# Mutations in an antibody Fv modelled against PilF

The starting design is an antibody Fv modelled against a largely helical site on the Tfp pilus assembly protein PilF from Mucilaginibacter lappiensis.

Target sequence: MFNNDSTTNIQNIKNDVESGQYDYNKGTQQMNSRNFPEAEKHFLEALKYKDHLSKETYVNTLVNLGICCVNQEKPDQAKEYWQQAADLGDKDAANNLKVLNERLKHK

Starting Fv: VH: EVQLVESGGGLVQPGKSLKLSCEASGFINRNDIMHWVRQAPGRGLESVAYIYVDGSQIKYADAVKGRFTVSRDNAKNLLFLQMNILKSEDTAMYYCARESLLVFYWGQGTMVTVSS VL: DIQMTQSPSSLPASLGDRVTINCQASQDVYKYLNWYQQKPGKAPKLLIYYASNLADGVPSRFSGSGSGRDSSFTISSLESEDIGSYYCQQFKSSLWTFGPGTKLEIK

Folding the sequences together gives this model.
């Protein structure tokens, strides 16, 4: 009698990776260590699964990508991510855009 | 403009407790970090504790571990520092500080004097 | 812990002088370094953030440079209102550490 329950365990691991949650969590760990280039890589990987992320996690990914970009001196990319998050109703991203736009006026 | 206003300082006897508050005006981002920093009279600046606004991380300086507790009321944008078992070496100006988008905001401080 | 040192500890200077203060970290902090001015009885005032960026409302005579372990802060032409203490601060770790300070005095 053969047992094939291993398919369920593989599917659980695959669901975590295919949902993007694994990479989102890795990205936040890297941000907490101020490793912004590595955090950005993980958040970009999580975005490949945007249709599978919760709205909250997807919006948080966009906000965090903008933070990574600012910390790597990439303000135009940060604005693009924060604009997307703000269009989805995120108030932190809307405020970040306001602050960043004021700073760019004083170049 | 973002402003930080500390309160709750005063004269207190050794071994007693004191709770400091910091009220933040303006918008606080969930990715911000709130800090307590102190400066003894005539001395340099020393970190006491920090808390991430999203609740993901809290840390204390070794000198205050087990005696001080940092907390937040997110709905009211309040930051607290509960100081227990106060010692004379805790005498300092206590500053609330906010780290946001590579910018650092400071309050004007509240003075804590621990003396018999 | 990331230890911070500053030199010089005391700096007498004349009006109009170019003033340079140096800061060294015990570990690589990349650009996660700030410079503050502190007047007696006042909170620290941010002058330079992220090693080289001028904070809002800060005169252009102030500048910062450096990356890694070594950073410097410069006042291009000293003015009387620049008297005070100057501190570097690392934020590579979220538990900040500060240099011991440099007392700038008009001689």
């Amino acid at each position: 009698m053969f047992n094939n329950d291993s398919t369920t365990n593989i599917q659980n691991i695959k669901n975590d990776v295919e949902s993007g949650q694994y990479d989102y969590n890795k990205g936040t760990q890297q941000m907490n260590s101020r490793n912004f280039p590595e955090a950005e890589k993980h958040f970009l990987e999580a975005l490949k699964y945007k249709d599978h992320l919760s709205k909250e996690t997807y919006v948080n990914t966009l906000v965090n990508l903008g933070i990574c970009c600012v910390n790597q001196e990439k303000p135009d990319q940060a604005k693009e991510y924060w604009q997307q998050a703000a269009d989805l109703g995120d108030k932190d991203a809307a405020n970040n855009l306001k602050v960043l736009n004021e700073r760019l006026k004083h170049k | 403009e973002v402003q930080l206003v500390e309160s709750g300082g005063g004269l207190v006897q050794p071994g007693k407790s004191l709770k400091l508050s910091c009220e933040a005006s303006g918008f606080i981002n969930r990715n911000d970090i709130m800090h307590w920093v102190r400066q003894a009279p005539g001395r340099g600046l020393e970190s006491v504790a920090y808390i991430y606004v999203d609740g993901s991380q809290i840390k204390y300086a070794d000198a205050v571990k087990g005696r001080f507790t940092v907390s937040r009321d997110n709905a009211k944008n309040l930051l607290f520092l509960q100081m227990n078992i106060l010692k004379s070496e805790d005498t300092a100006m206590y500053y609330c500080a906010r780290e946001s988008l590579l910018v650092f905001y400071w309050g004007q401080g509240t003075m804590v004097t621990v003396s018999s | 812990d990331i230890q911070m040192t500053q030199s010089p500890s005391s700096l007498p200077a004349s009006l109009g002088d170019r003033v340079t203060i140096n800061c060294q970290a015990s570990q690589d902090v990349y650009k996660y370094l700030n410079w503050y001015q502190q007047k007696p009885g006042k909170a620290p005032k941010l002058l330079i953030y992220y090693a080289s960026n001028l904070a809002d409302g800060v005169p252009s005579r102030f500048s910062g440079s450096g990356s890694g372990r070594d950073s410097s802060f410069t006042i291009s032409s000293l003015e009387s209102e620049d008297i005070g203490s100057y501190y570097c601060q690392q934020f590579k770790s979220s538990l900040w550490t500060f240099g011991p300070g440099t007392k700038l005095e008009i001689k």

All structures and effects on binding described here come from computation, and none is measured. Binder residues carry HC (heavy chain) or LC (light chain) and are numbered sequentially along each chain, not by an antibody scheme. Residues without a prefix belong to the target.

CDR-H1 lies against the region around D90 and D92, reaching across to N60, N64 and I67. CDR-H3 meets W82, N96, V99 and R103, while its HC E99 forms a salt bridge with R34. The light chain covers R34, F36, N71 and E73. Each trial is compared with the baseline, the best design up to that point.

## Trial 1: LC Y49N

LC Y49, a framework residue just before CDR-L2, only grazes R103. With asparagine there, the modelled interaction gets weaker, and the starting design remains the baseline. The variant cannot be placed reliably on the target. The old contact is too slight to explain this, though the ring may help support neighbouring loops.

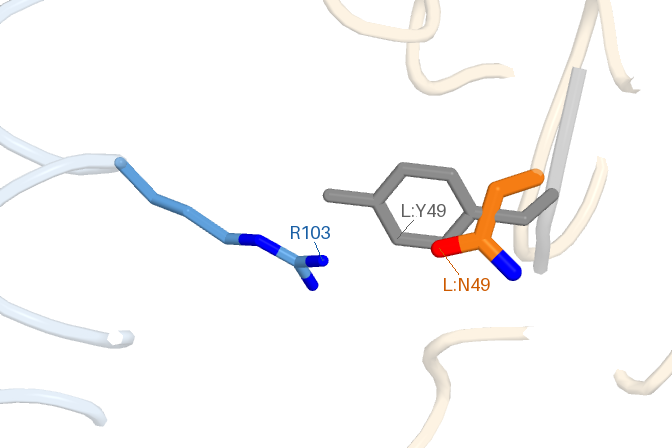
LC Y49N is overlaid on the earlier design's pose near R103, with the old side chain in gray, the new one in orange and target residues in blue. Throughout, dashed lines are the polar contacts of just the one model drawn; some don't hold up in repeat predictions, and the text doesn't count them.

## Trial 2: HC I28L + HC R30K

In CDR-H1, HC I28 lightly brushes D92. HC R30 forms salt bridges with D90 and D92 and hydrogen-bonds to N60, and it also lies against D92 and bonds to it through the backbone. The double mutant is a much poorer predicted binder and is dropped.

No dependable pose emerges. Lysine keeps the charge but lacks arginine's flat, multi-donor guanidinium group, which may matter here. The leucine could also disturb the loop, and the two effects cannot be separated.

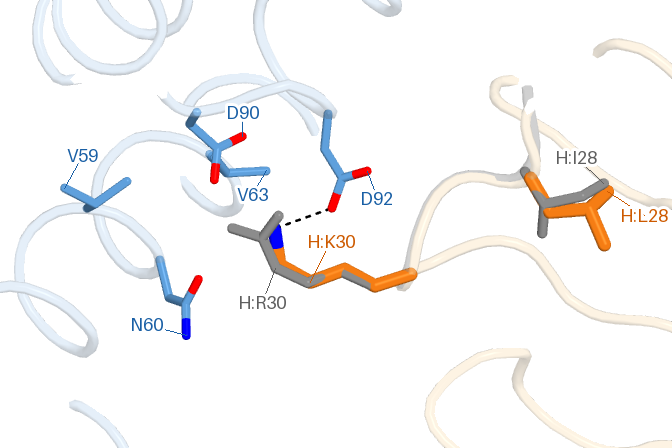
HC R30K + HC I28L are shown with V59, N60, V63, D90 and D92.

## Trial 3: HC N29Y

HC N29, in the same loop, rests against D92 and hydrogen-bonds to N96. Tyrosine makes the modelled interaction much weaker, so asparagine stays. The variant's placement is uncertain, but a large ring plausibly fits badly where a short amide sits close to polar partners.

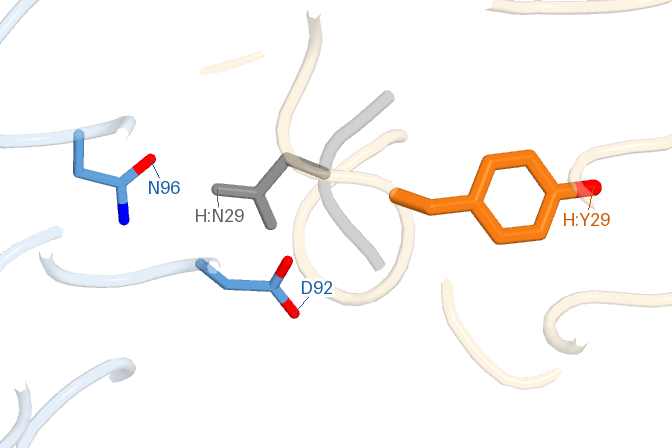
HC N29Y is shown beside D92 and N96.

## Trial 4: HC R30D

This mutation reverses the charge of HC R30, the partner of N60, D90 and D92. The result is a far poorer predicted binder, and the baseline stands. Without a trustworthy pose the new contacts are unknown. Aspartate would be expected to forfeit the salt bridges and be repelled by the acidic patch.

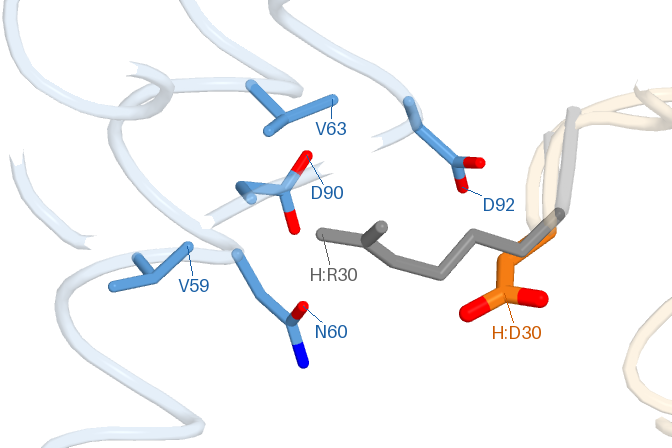
HC R30D is overlaid on the earlier design's pose, with V59, N60, V63, D90 and D92.

## Trial 5: HC L101W + LC Y30I

HC L101 in CDR-H3 nestles against W82, N96 and V99, and its backbone hydrogen-bonds to R103. LC Y30 in CDR-L1 has only marginal contact with E73. The modelled interaction gets much stronger, and both mutations enter the baseline.

HC W101 keeps W82 and V99, extends to V70 and L100, and hydrogen-bonds to N96, although the backbone bond to R103 is no longer seen. LC I30 makes no consistent target contact, while LC Y49 now lies against R103. The indole probably fills a hydrophobic pocket more completely than leucine while offering an NH to its polar rim. Neither mutation is tested alone, so their shares of the gain are unknown.

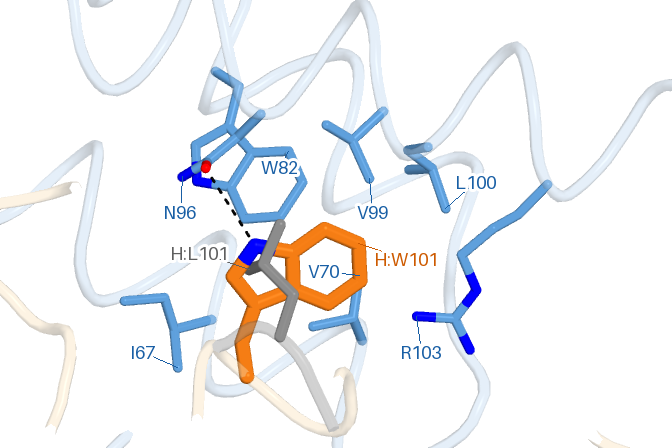
HC L101W is shown among I67, V70, W82, N96, V99, L100 and R103.

## Trial 6: HC V103W

HC V103, also in CDR-H3, sits against R103. Substituting tryptophan yields a poorer predicted binder, and valine is retained. The new ring touches both V99 and R103, so added contact does not ensure a gain. Its bulk may strain the loop's fit, though the contacts do not show how.

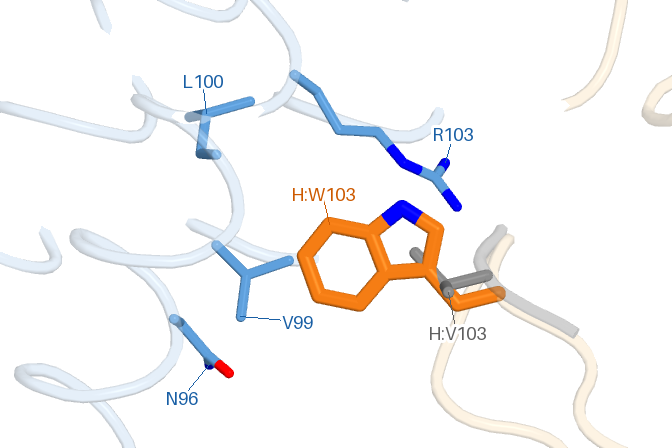
HC V103W is shown with N96, V99, L100 and R103.

## Trial 7: LC Y50R

LC Y50 in CDR-L2 hydrogen-bonds to the backbone of N71 and leans on E73. With arginine, the modelled interaction gets stronger, and the mutation is carried forward.

LC R50 preserves the bond to N71 and forms a salt bridge with E73. Meanwhile, LC K31 loses its own bridge to E73, and HC V103 loses its packing against R103. The likely advantage is that one side chain now serves both the backbone carbonyl and the nearby carboxylate.

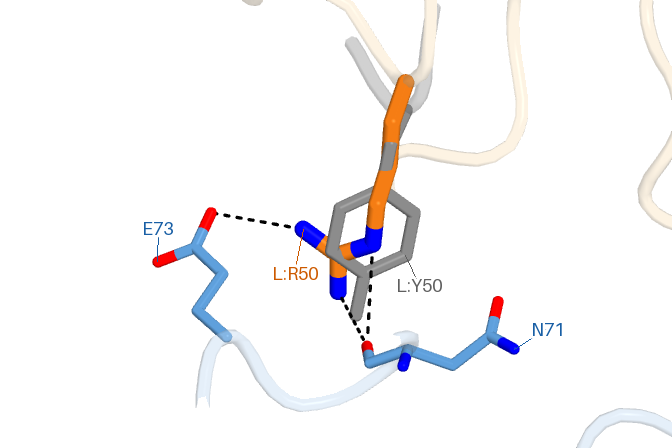
LC Y50R is shown with N71 and E73.

## Trial 8: HC F27H

HC F27 in CDR-H1 lies along K91, D92 and N95. The histidine variant is a better predicted binder and becomes the baseline.

HC H27 retains those neighbours and adds a hydrogen bond to D92, while LC Y32 loses contact with R34. Imidazole probably suits this polar surface because it offers a flat ring together with a donor that phenylalanine lacks.

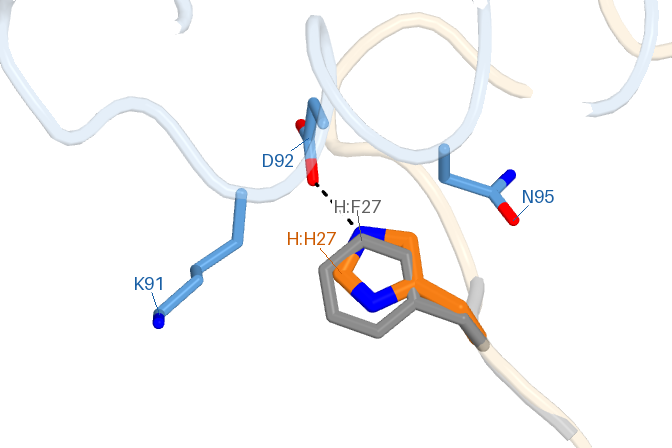
HC F27H is shown against K91, D92 and N95.

## Trial 9: HC L102R

HC L102 in CDR-H3 contacts N71 and makes a backbone hydrogen bond with R103. Arginine leaves the modelled interaction much weaker and is not adopted.

HC R102 lies against R103, bringing positive charges together, and the leucine's contacts disappear. HC H27 and HC R30 lose packing against D92, as does LC Y49 against R103. New contacts arise between HC Y52 and N32, HC W101 and I67, and LC Y32 and R34. Charge repulsion is the likely cause, and it appears to shift the wider interface.

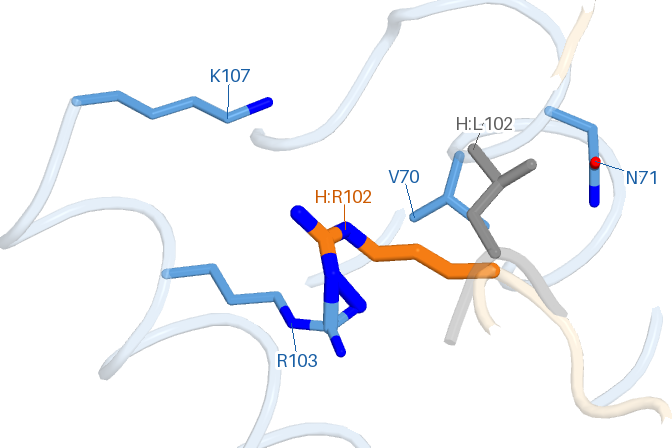
HC L102R is shown with V70, N71, R103 and K107.

## Trial 10: HC V103I

In the current baseline, HC V103 only skims V99 and R103. Isoleucine leaves predicted binding essentially unchanged, so valine remains. HC I103 settles against V99, and LC Y32 regains contact with R34. Together with the tryptophan result, this suggests that the position tolerates modest growth but not a large ring.

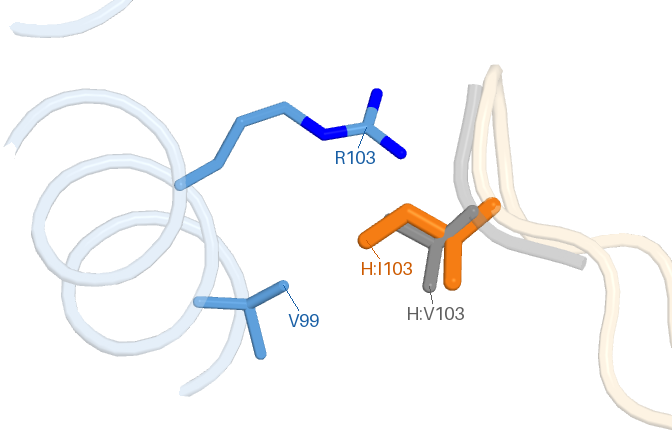
HC V103I is shown next to V99 and R103.

## Trial 11: LC S94K

LC S94 in CDR-L3 hydrogen-bonds to R34. The lysine variant is a comparable predicted binder and is not kept. LC K94 bonds to the backbone of N32 instead, and LC K92 loses its bond to the backbone of S33. The polar contacts seem to be exchanged without net benefit.

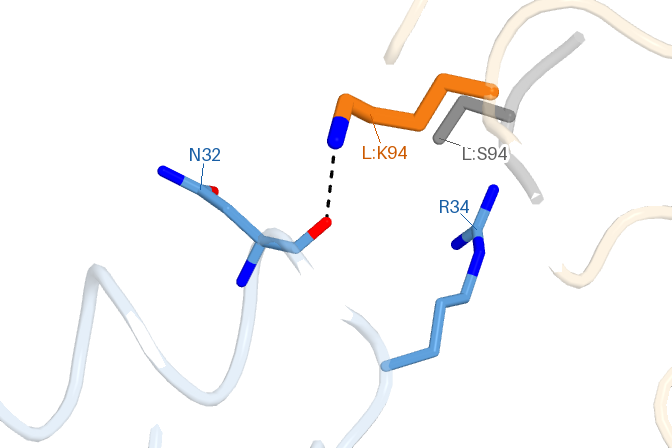
LC S94K is shown with N32 and R34.

## Trial 12: LC Y32P

LC Y32 in CDR-L1 rests on F36. With proline, the modelled interaction holds about level, and the baseline is unchanged.

LC P32 has no persistent target contact, and the bond from LC K92 to S33 is lost. However, HC Y52 now touches N32 and hydrogen-bonds to its backbone, and LC K31 recovers its salt bridge with E73. Either these gains compensate, or the aromatic contact contributes little.

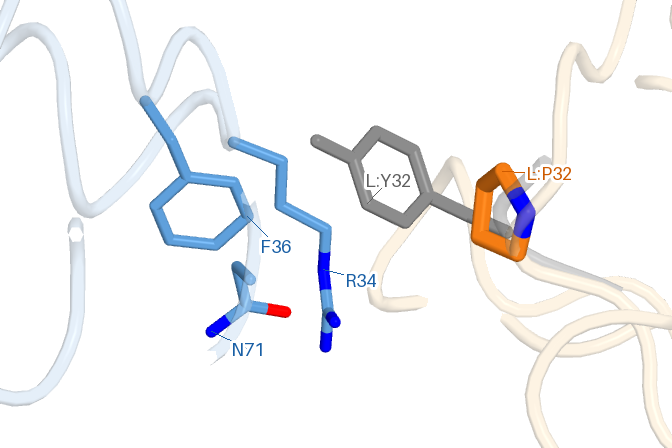
LC Y32P is shown with R34, F36 and N71.

## Trial 13: LC F91N

LC F91 in CDR-L3 hydrogen-bonds to R34 through its backbone. Asparagine makes no clear difference to predicted binding, and phenylalanine stays. LC N91 keeps the same bond, and LC Y32 again touches R34. The substitution is probably tolerated because this contact does not use the side chain.

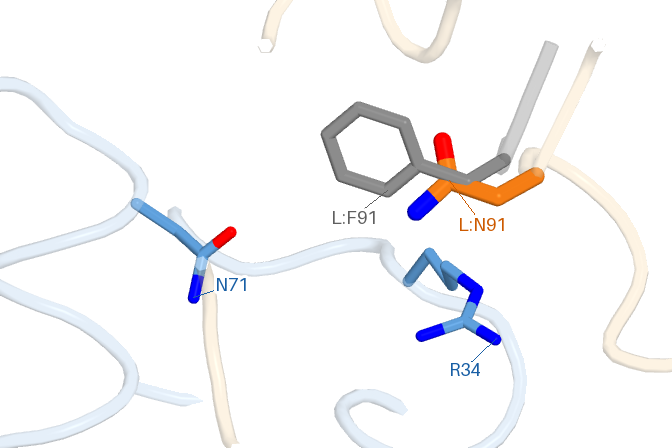
LC F91N is shown with R34 and N71.

## Trial 14: HC R30T

HC R30 still links N60, D90 and D92. Replacing it with threonine gives a poorer predicted binder, so arginine is kept.

HC T30 hydrogen-bonds to D92 through both backbone and side chain, but the salt bridges and the bond to N60 are gone. A short, neutral donor apparently replaces only part of what arginine provides. The loss is milder than with aspartate on the starting design, consistent with a preference for positive charge.

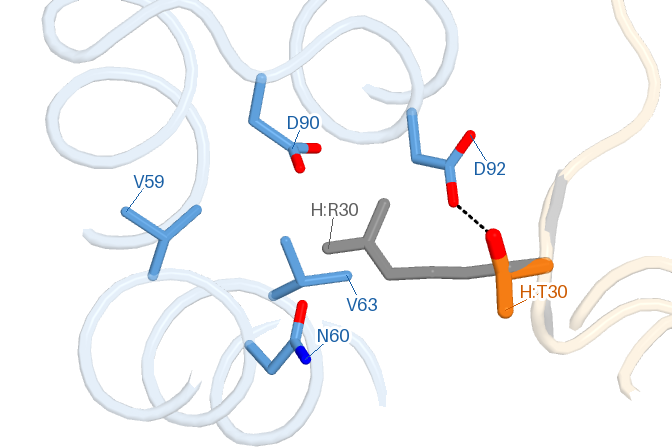
HC R30T is shown with V59, N60, V63, D90 and D92.

## Trial 15: LC S93R

LC S93 in CDR-L3 makes only glancing contact with R34. The modelled interaction is about as strong with arginine, and serine remains. LC R93 is equally marginal to the interface, which probably explains why the added charge matters little.

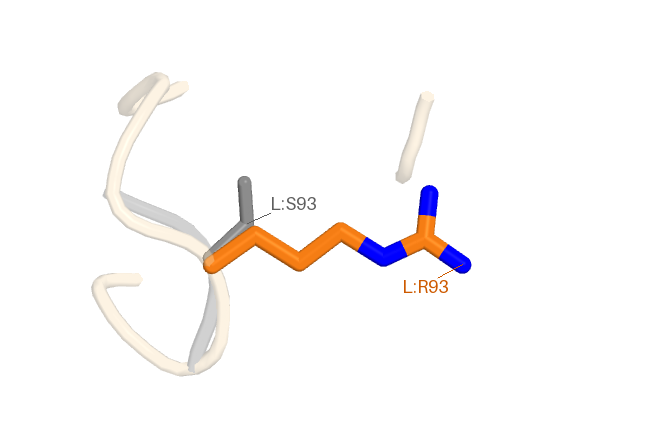
LC S93R is shown with no target residue close enough to be drawn.

## The final design

The best design is the baseline established in trial 8, carrying HC F27H + HC L101W + LC Y30I + LC Y50R. It is a much better predicted binder than the start, and its interface is modelled with confidence.

Final Fv: VH: EVQLVESGGGLVQPGKSLKLSCEASGHINRNDIMHWVRQAPGRGLESVAYIYVDGSQIKYADAVKGRFTVSRDNAKNLLFLQMNILKSEDTAMYYCARESWLVFYWGQGTMVTVSS VL: DIQMTQSPSSLPASLGDRVTINCQASQDVIKYLNWYQQKPGKAPKLLIYRASNLADGVPSRFSGSGSGRDSSFTISSLESEDIGSYYCQQFKSSLWTFGPGTKLEIK

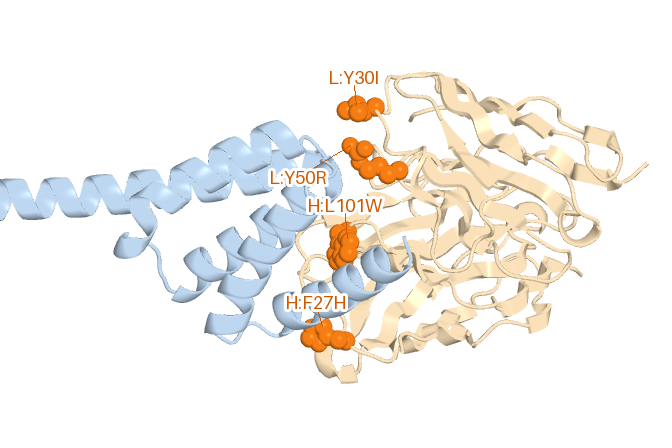
The whole final complex is shown with the target in pale blue, the binder in pale orange and side chains that differ from the start as orange spheres.

## What the predictions favor on this target

Around D90 and D92, the predictions favor hydrogen-bond donors and positive charge: histidine at HC 27, the compact asparagine at HC 29 and arginine at HC 30. Bulk at HC 29 and a short neutral or acidic residue at HC 30 are disfavored.

The pocket formed by V70, W82, V99 and L100 appears to suit tryptophan at HC 101, with its bond to N96, although that mutation is tested only alongside LC Y30I. Near R103, the predictions favor leucine at HC 102, valine or isoleucine at HC 103 and tyrosine at LC 49. Positive charge at HC 102, a large ring at HC 103 and shrinking LC 49 to asparagine are best avoided.

N71 and E73 are well served by arginine at LC 50. R34 pairs with HC E99, which is not varied, and with CDR-L3. The substitutions tried at LC 32, 91, 93 and 94 leave predicted binding about the same, suggesting more freedom of side chain along this edge.